Target, the putative ribonuclease P protein subunit p14 of Stichopus japonicus (possibly one domain of it): MEGEFERIVLKSPQYHYMMVQLDLFGAKANFDSDLFKNLIMKALKGLHGDVGGSISVDIIRFEKKSLKSILRVPSIGLVKVWSALTLYSSHNDKPCHFKVSKVSPHLPSLSVNSRDFTSELLLEKV

Starting nanobody: EVQLVESGGGVVQPGGSLRLSCVASRIILSIHLMAWYRQTPGNQRDWLATIDIFDKLYYADSVKGRFTVSRDNAKNTVYLQMNSLRPEDTALYYCRDVYSDYWGQGTLVTVSS

The site on the target spans strand residues Asp23, His97 and Lys99, helical Thr86 and Leu87, and loop residues Phe25, Ser89, Ser90 and Asp93 through Cys96. Numbering is sequential along each chain, not by an antibody scheme.

Every structure and binding outcome here is a computed prediction, with nothing measured experimentally. Each trial makes swaps in the template, the best nanobody so far.

## Trial 1

Tyr99→Phe alters a CDR3 residue that lies against the target's Thr86, Leu87 and His97. Predicted affinity is lower. No reliable pose emerges, but the hydroxyl is the only difference, so it may matter beside these partly polar neighbours.

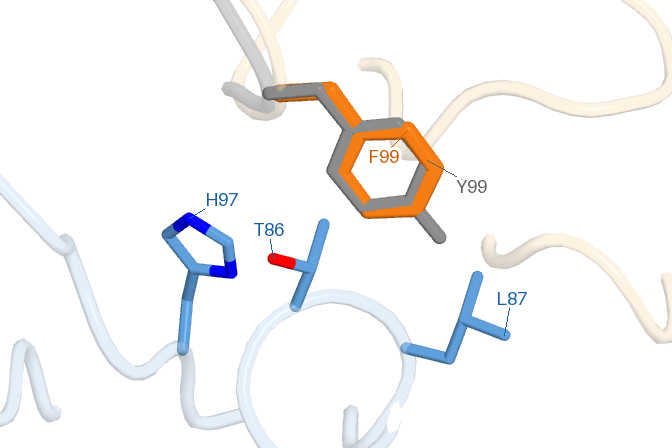
Tyr99→Phe near Thr86, Leu87 and His97, with the old side chain gray, the new one orange and target residues blue. Dashes in these pictures mark polar contacts in a single prediction; a bond that most other predictions lack is treated as absent in the text.

## Trial 2

Asp52→Asn neutralizes a CDR2 residue that hydrogen-bonds to the target's Ser89. Predicted binding is essentially unchanged, and the template stays. The amide keeps the bond, which probably explains the tolerance.

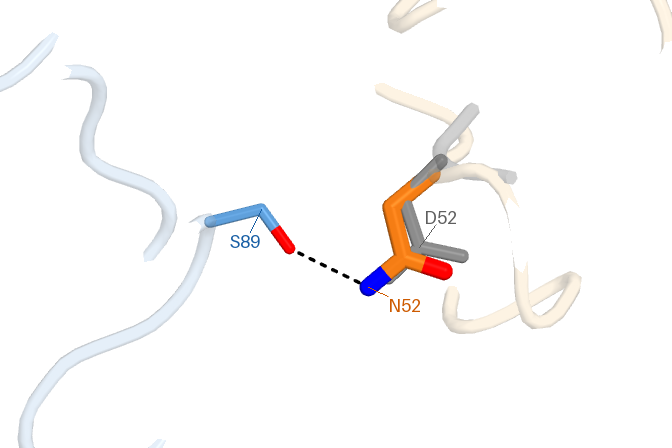
Asp52→Asn beside target Ser89.

## Trial 3

Asp52→His puts a ring in place of the same Ser89 partner. The variant is predicted to bind more weakly. Its placement is uncertain; histidine can hydrogen-bond, but may have the wrong reach here.

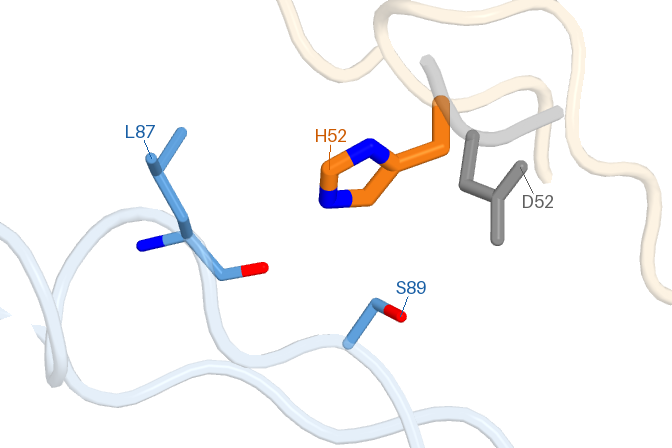
Asp52→His with target Leu87 and Ser89.

## Trial 4

In Leu33→Met/Val98→Ala, the CDR1 leucine starts against the target's Ser89 and His97, and the CDR3 valine against Phe25 and His97. The pair is a predicted gain and becomes the template.

Met33 touches Phe25, Ser89 and Pro95, Ala98 keeps only Phe25, and the nanobody's Ala35 also meets that ring. Flexible methionine may fit this nonpolar patch better, though the two swaps cannot be separated here.

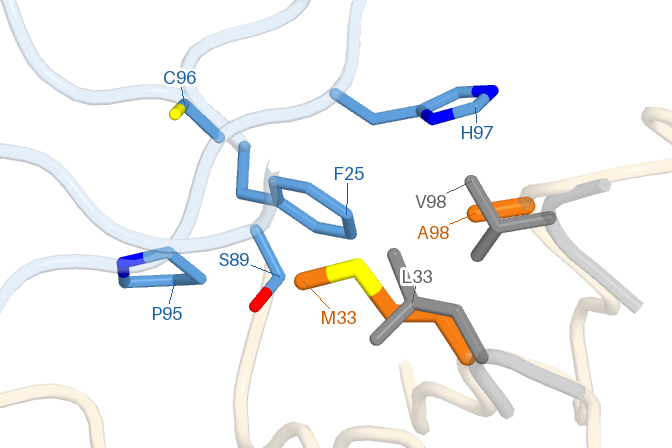
Leu33→Met/Val98→Ala among target Phe25, Ser89, Pro95, Cys96 and His97.

## Trial 5

Asp52→Asn returns on the new template, where the aspartate both hydrogen-bonds to and rests against the target's Ser89. This time predicted binding is reduced. Asn52 keeps the bond but loses the packing, while the nanobody's Thr50 gains Phe25. The swap's effect appears to depend on its surroundings.

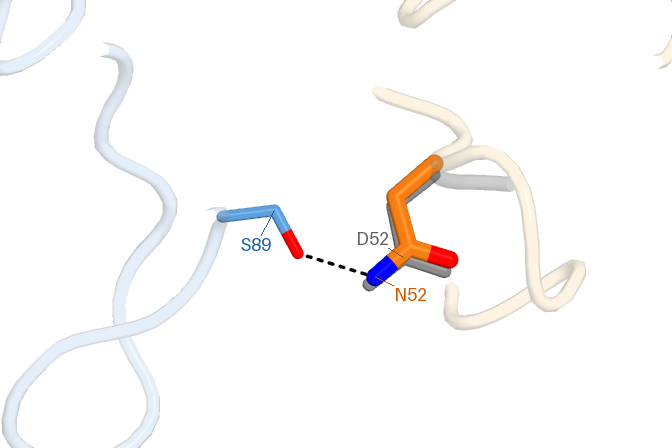
Asp52→Asn next to target Ser89.

## Trial 6

Thr50→Ser/Asp101→Phe changes a CDR2 contact with the target's Pro95 and a CDR3 salt bridge to its Lys99. Predicted affinity is far lower, with no dependable pose. Losing a methyl group, trading a charge for a bulky ring, or both could be responsible.

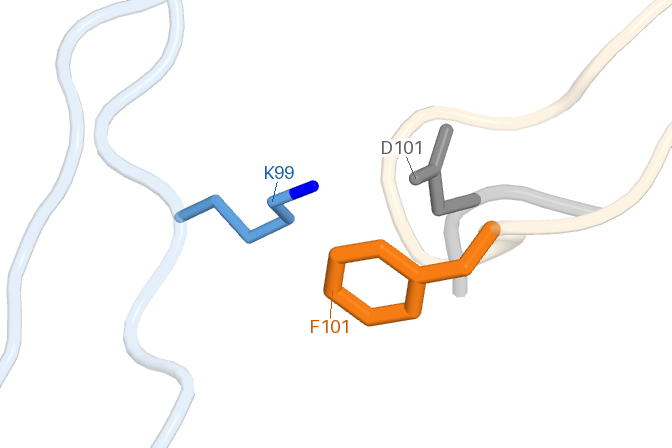
Asp101→Phe near target Lys99, with the variant laid onto the earlier design's pose.

## Trial 7

Asp52→Leu/Asp101→Leu replaces the partners of the target's Ser89 and Lys99. The result is a large predicted loss. The complex cannot be modelled with confidence, plausibly because leucine side chains make neither hydrogen bonds nor salt bridges.

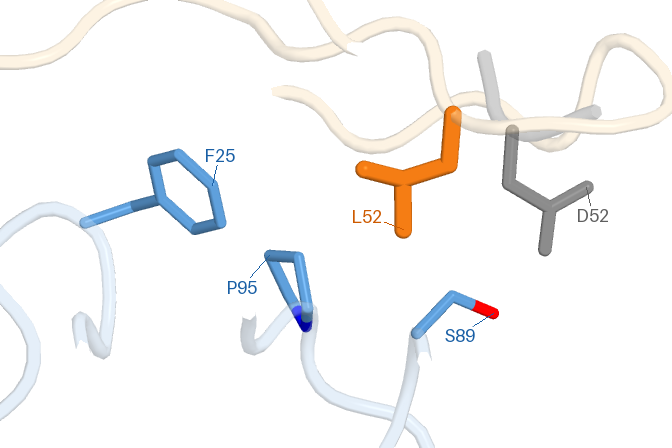
Asp52→Leu with target Phe25, Ser89 and Pro95.

## Trial 8

Asp101→Trp changes only the residue paired with the target's Lys99. Predicted binding is sharply reduced, and the pose is unresolved. This position alone can therefore unsettle the model, perhaps through lost charge combined with added bulk.

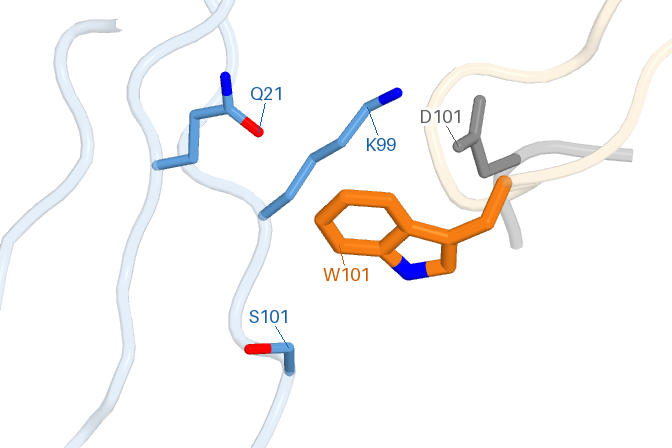
Asp101→Trp near target Gln21, Lys99 and Ser101.

## Trial 9

Leu29→Val/Met33→Ala shortens two CDR1 residues. Leu29 has no steady target contact, while Met33 touches Phe25, Ser89 and Pro95. The variant is predicted to bind far more weakly and has no trustworthy pose. A gap left by methionine is a likely cause, although Leu29 could be supporting the loop.

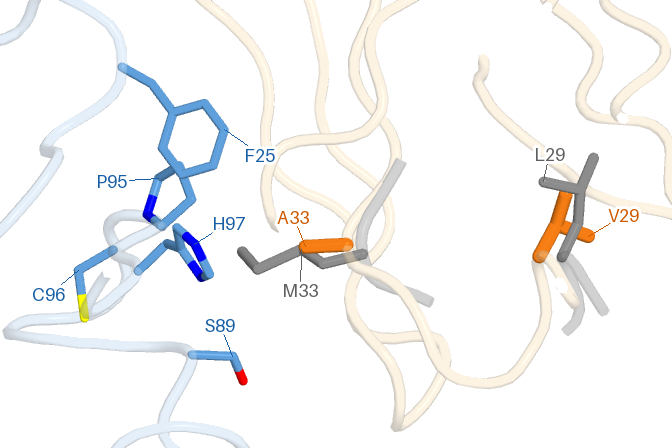
Leu29→Val/Met33→Ala with target Phe25, Ser89, Pro95, Cys96 and His97.

## Trial 10

Asp52→His/Tyr99→His alters the residues facing the target's Ser89 and His97, respectively. The pair is predicted to be very harmful, and no firm pose results. His52 was already unfavorable alone on the starting design, and the smaller ring at 99 may add to the cost.

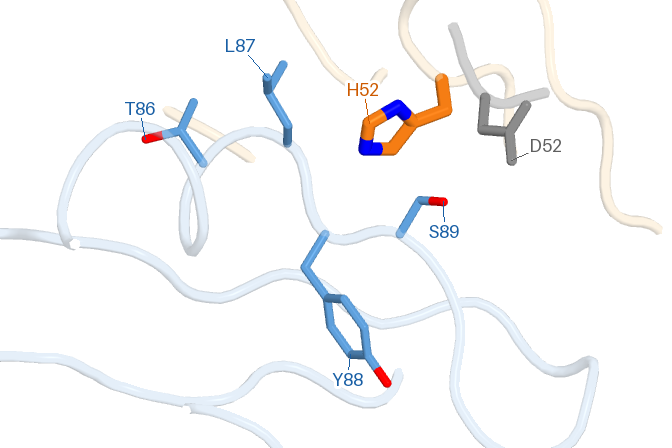
Asp52→His with target Thr86, Leu87, Tyr88 and Ser89.

## Trial 11

Tyr58→Leu replaces a CDR2 ring that hydrogen-bonds to the target's Ser90 and packs along Ser90, Asp93, Lys94 and Pro95. Predicted affinity is much higher, and this becomes the template.

Leu58 keeps Asp93, Lys94 and Pro95. The nanobody's Lys56 takes over the Ser90 hydrogen bond, giving up a salt bridge to Asp93. Its Thr50 gains Phe25, Met33 loses Pro95, and Arg96 comes near the target's like-charged Lys99. With such mixed changes the cause is uncertain, but a smaller nonpolar side chain may let the target loop sit more snugly.

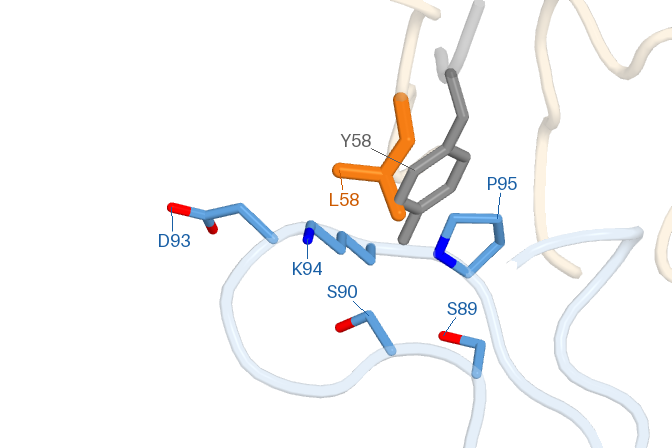
Tyr58→Leu against target Ser89, Ser90, Asp93, Lys94 and Pro95.

## Trial 12

Ala98→Arg/Tyr99→Trp enlarges the CDR3 residues touching the target's Phe25 and His97, respectively. Predicted binding is greatly reduced. Without a credible pose, crowding is only a guess, as is a penalty for placing charge by Phe25.

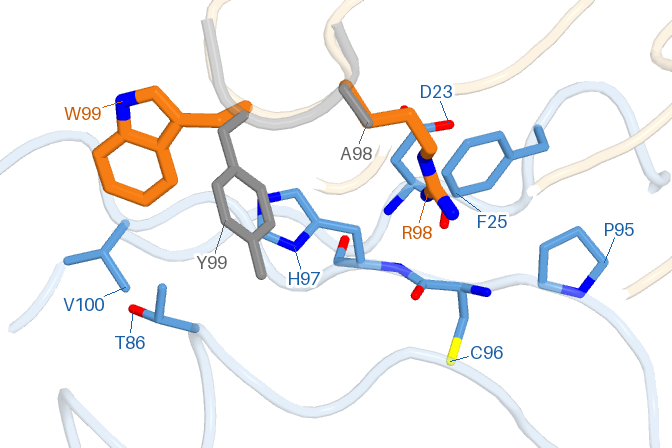
Ala98→Arg/Tyr99→Trp laid onto the earlier design's pose, with target Asp23, Phe25, Thr86, Pro95, Cys96, His97 and Val100.

## Trial 13

Ala98→Val restores the starting residue where alanine touches only the target's Phe25. The variant is predicted to bind more tightly and is carried forward.

Val98 spans Phe25 and His97, probably filling space that alanine leaves empty. The nanobody's Tyr99 regains Thr86 and its Arg96 moves clear of Lys99, although Ala35 loses Phe25 and Thr50 loses Pro95. This suggests that Met33 drove the gain in trial 4, with the caveat that position 58 has since changed.

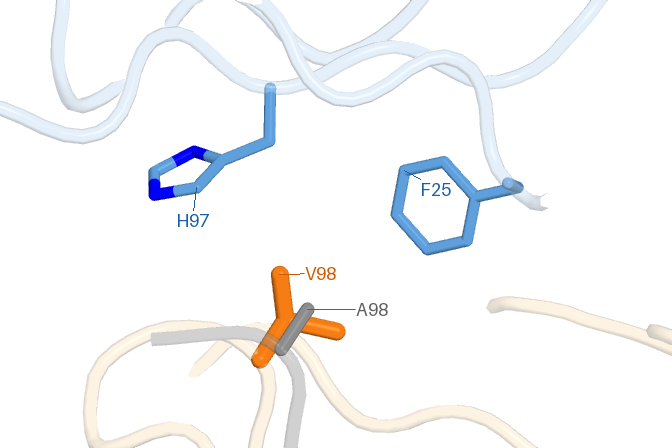
Ala98→Val with target Phe25 and His97.

## Trial 14

Leu58→Asn/Val98→Ala changes the leucine along the target's Asp93, Lys94 and Pro95, and the valine on Phe25 and His97. A large predicted loss follows.

Asn58 retains only Pro95 and Ala98 only Phe25. The nanobody's Tyr99 loses Thr86, while Ala35 and Thr50 recover Phe25 and Pro95, respectively. Alanine is already the less favored residue at 98, and polar asparagine probably deepens the loss by covering less of the loop.

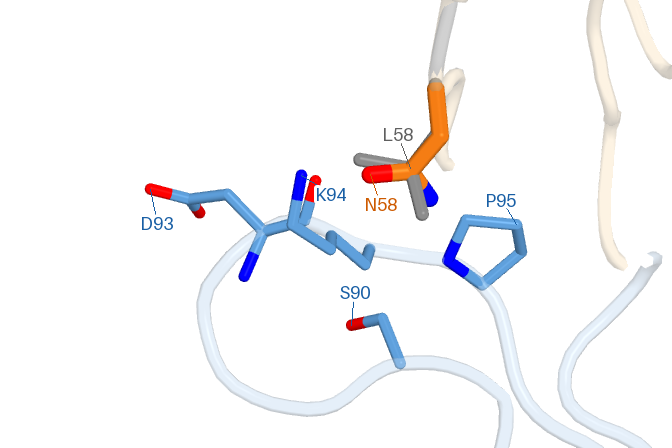
Leu58→Asn with target Ser90, Asp93, Lys94 and Pro95, the old binder laid onto the new pose.

## Trial 15

Thr50→Ile/Leu58→Ile involves a contact with the target's Phe25 and the packing along Asp93, Lys94 and Pro95. Predicted affinity is lower. Ile50 adds Pro95, while Ile58 touches Ser90 and Pro95 but leaves Asp93 and Lys94. Leucine's branching may suit the loop better, though either swap could be at fault.

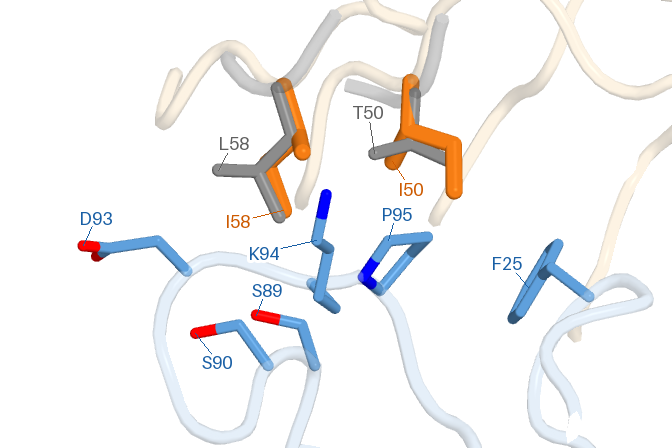
Thr50→Ile/Leu58→Ile with target Phe25, Ser89, Ser90, Asp93, Lys94 and Pro95.

## Trial 16

Asp52→Gly removes the side chain bonded to the target's Ser89. The swap is predicted to be harmful. Gly52 has no steady target contact, so the lost bond and packing are the likely cost.

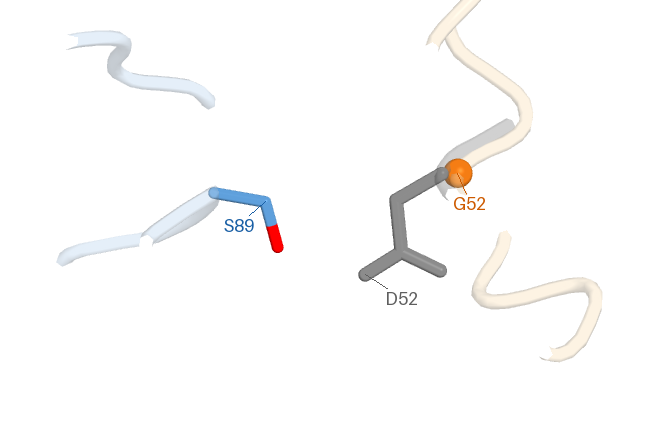
Asp52→Gly near target Ser89.

## Trial 17

Asp101→Ala trims a residue that, in this template, only grazes the target's Lys99. Predicted binding is reduced. Ala101 makes no lasting target contact. So faint a contact hardly explains the loss, but charge attraction can act at a distance.

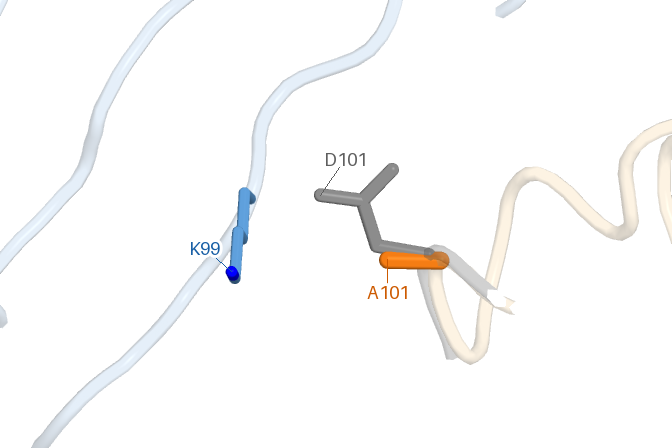
Asp101→Ala near target Lys99.

## What the predictions favor

The best design comes from trial 13 and differs from the start by Leu33→Met/Tyr58→Leu. Its predicted affinity is far higher, and its interface is modelled with confidence.

Final nanobody: EVQLVESGGGVVQPGGSLRLSCVASRIILSIHMMAWYRQTPGNQRDWLATIDIFDKLLYADSVKGRFTVSRDNAKNTVYLQMNSLRPEDTALYYCRDVYSDYWGQGTLVTVSS

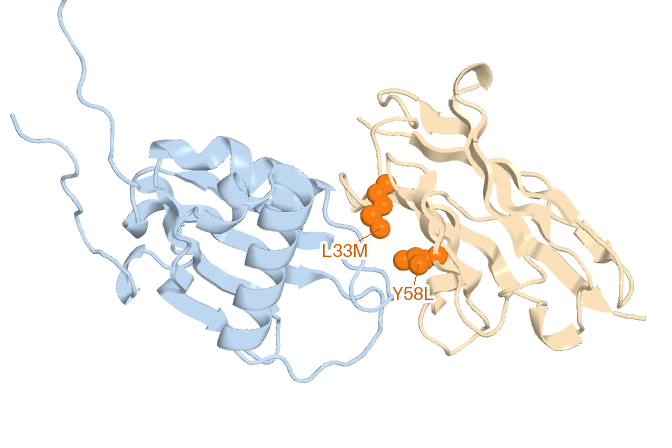
The final complex, with the target pale blue, the binder pale orange and side chains that differ from the start as orange spheres.

The predictions favor close, mostly nonpolar packing around the target's Phe25, supplied by the binder's Met33, Trp47, Thr50 and Val98. Position 98 does best with valine, which also reaches His97. The target's Asp93–Pro95 loop prefers leucine at binder position 58 to tyrosine; asparagine and isoleucine, tried only alongside other swaps, cover less of that stretch.

Among polar residues, the binder's Asp52 is favored for its hydrogen bond to Ser89, Tyr99 for its fit against Thr86 and His97, and Asp101 for a negative charge near Lys99. The binder's Arg96 pairs with Asp23, Lys56 bonds to Ser90 and Ile53 rests on Leu87, though none of these three is varied.

The predictions argue against removing the charge at binder positions 52 or 101, dropping the hydroxyl at 99 or shrinking 98. Variants that cut back Met33 or enlarge 98 and 99 together also fare poorly, although those paired swaps leave individual blame uncertain.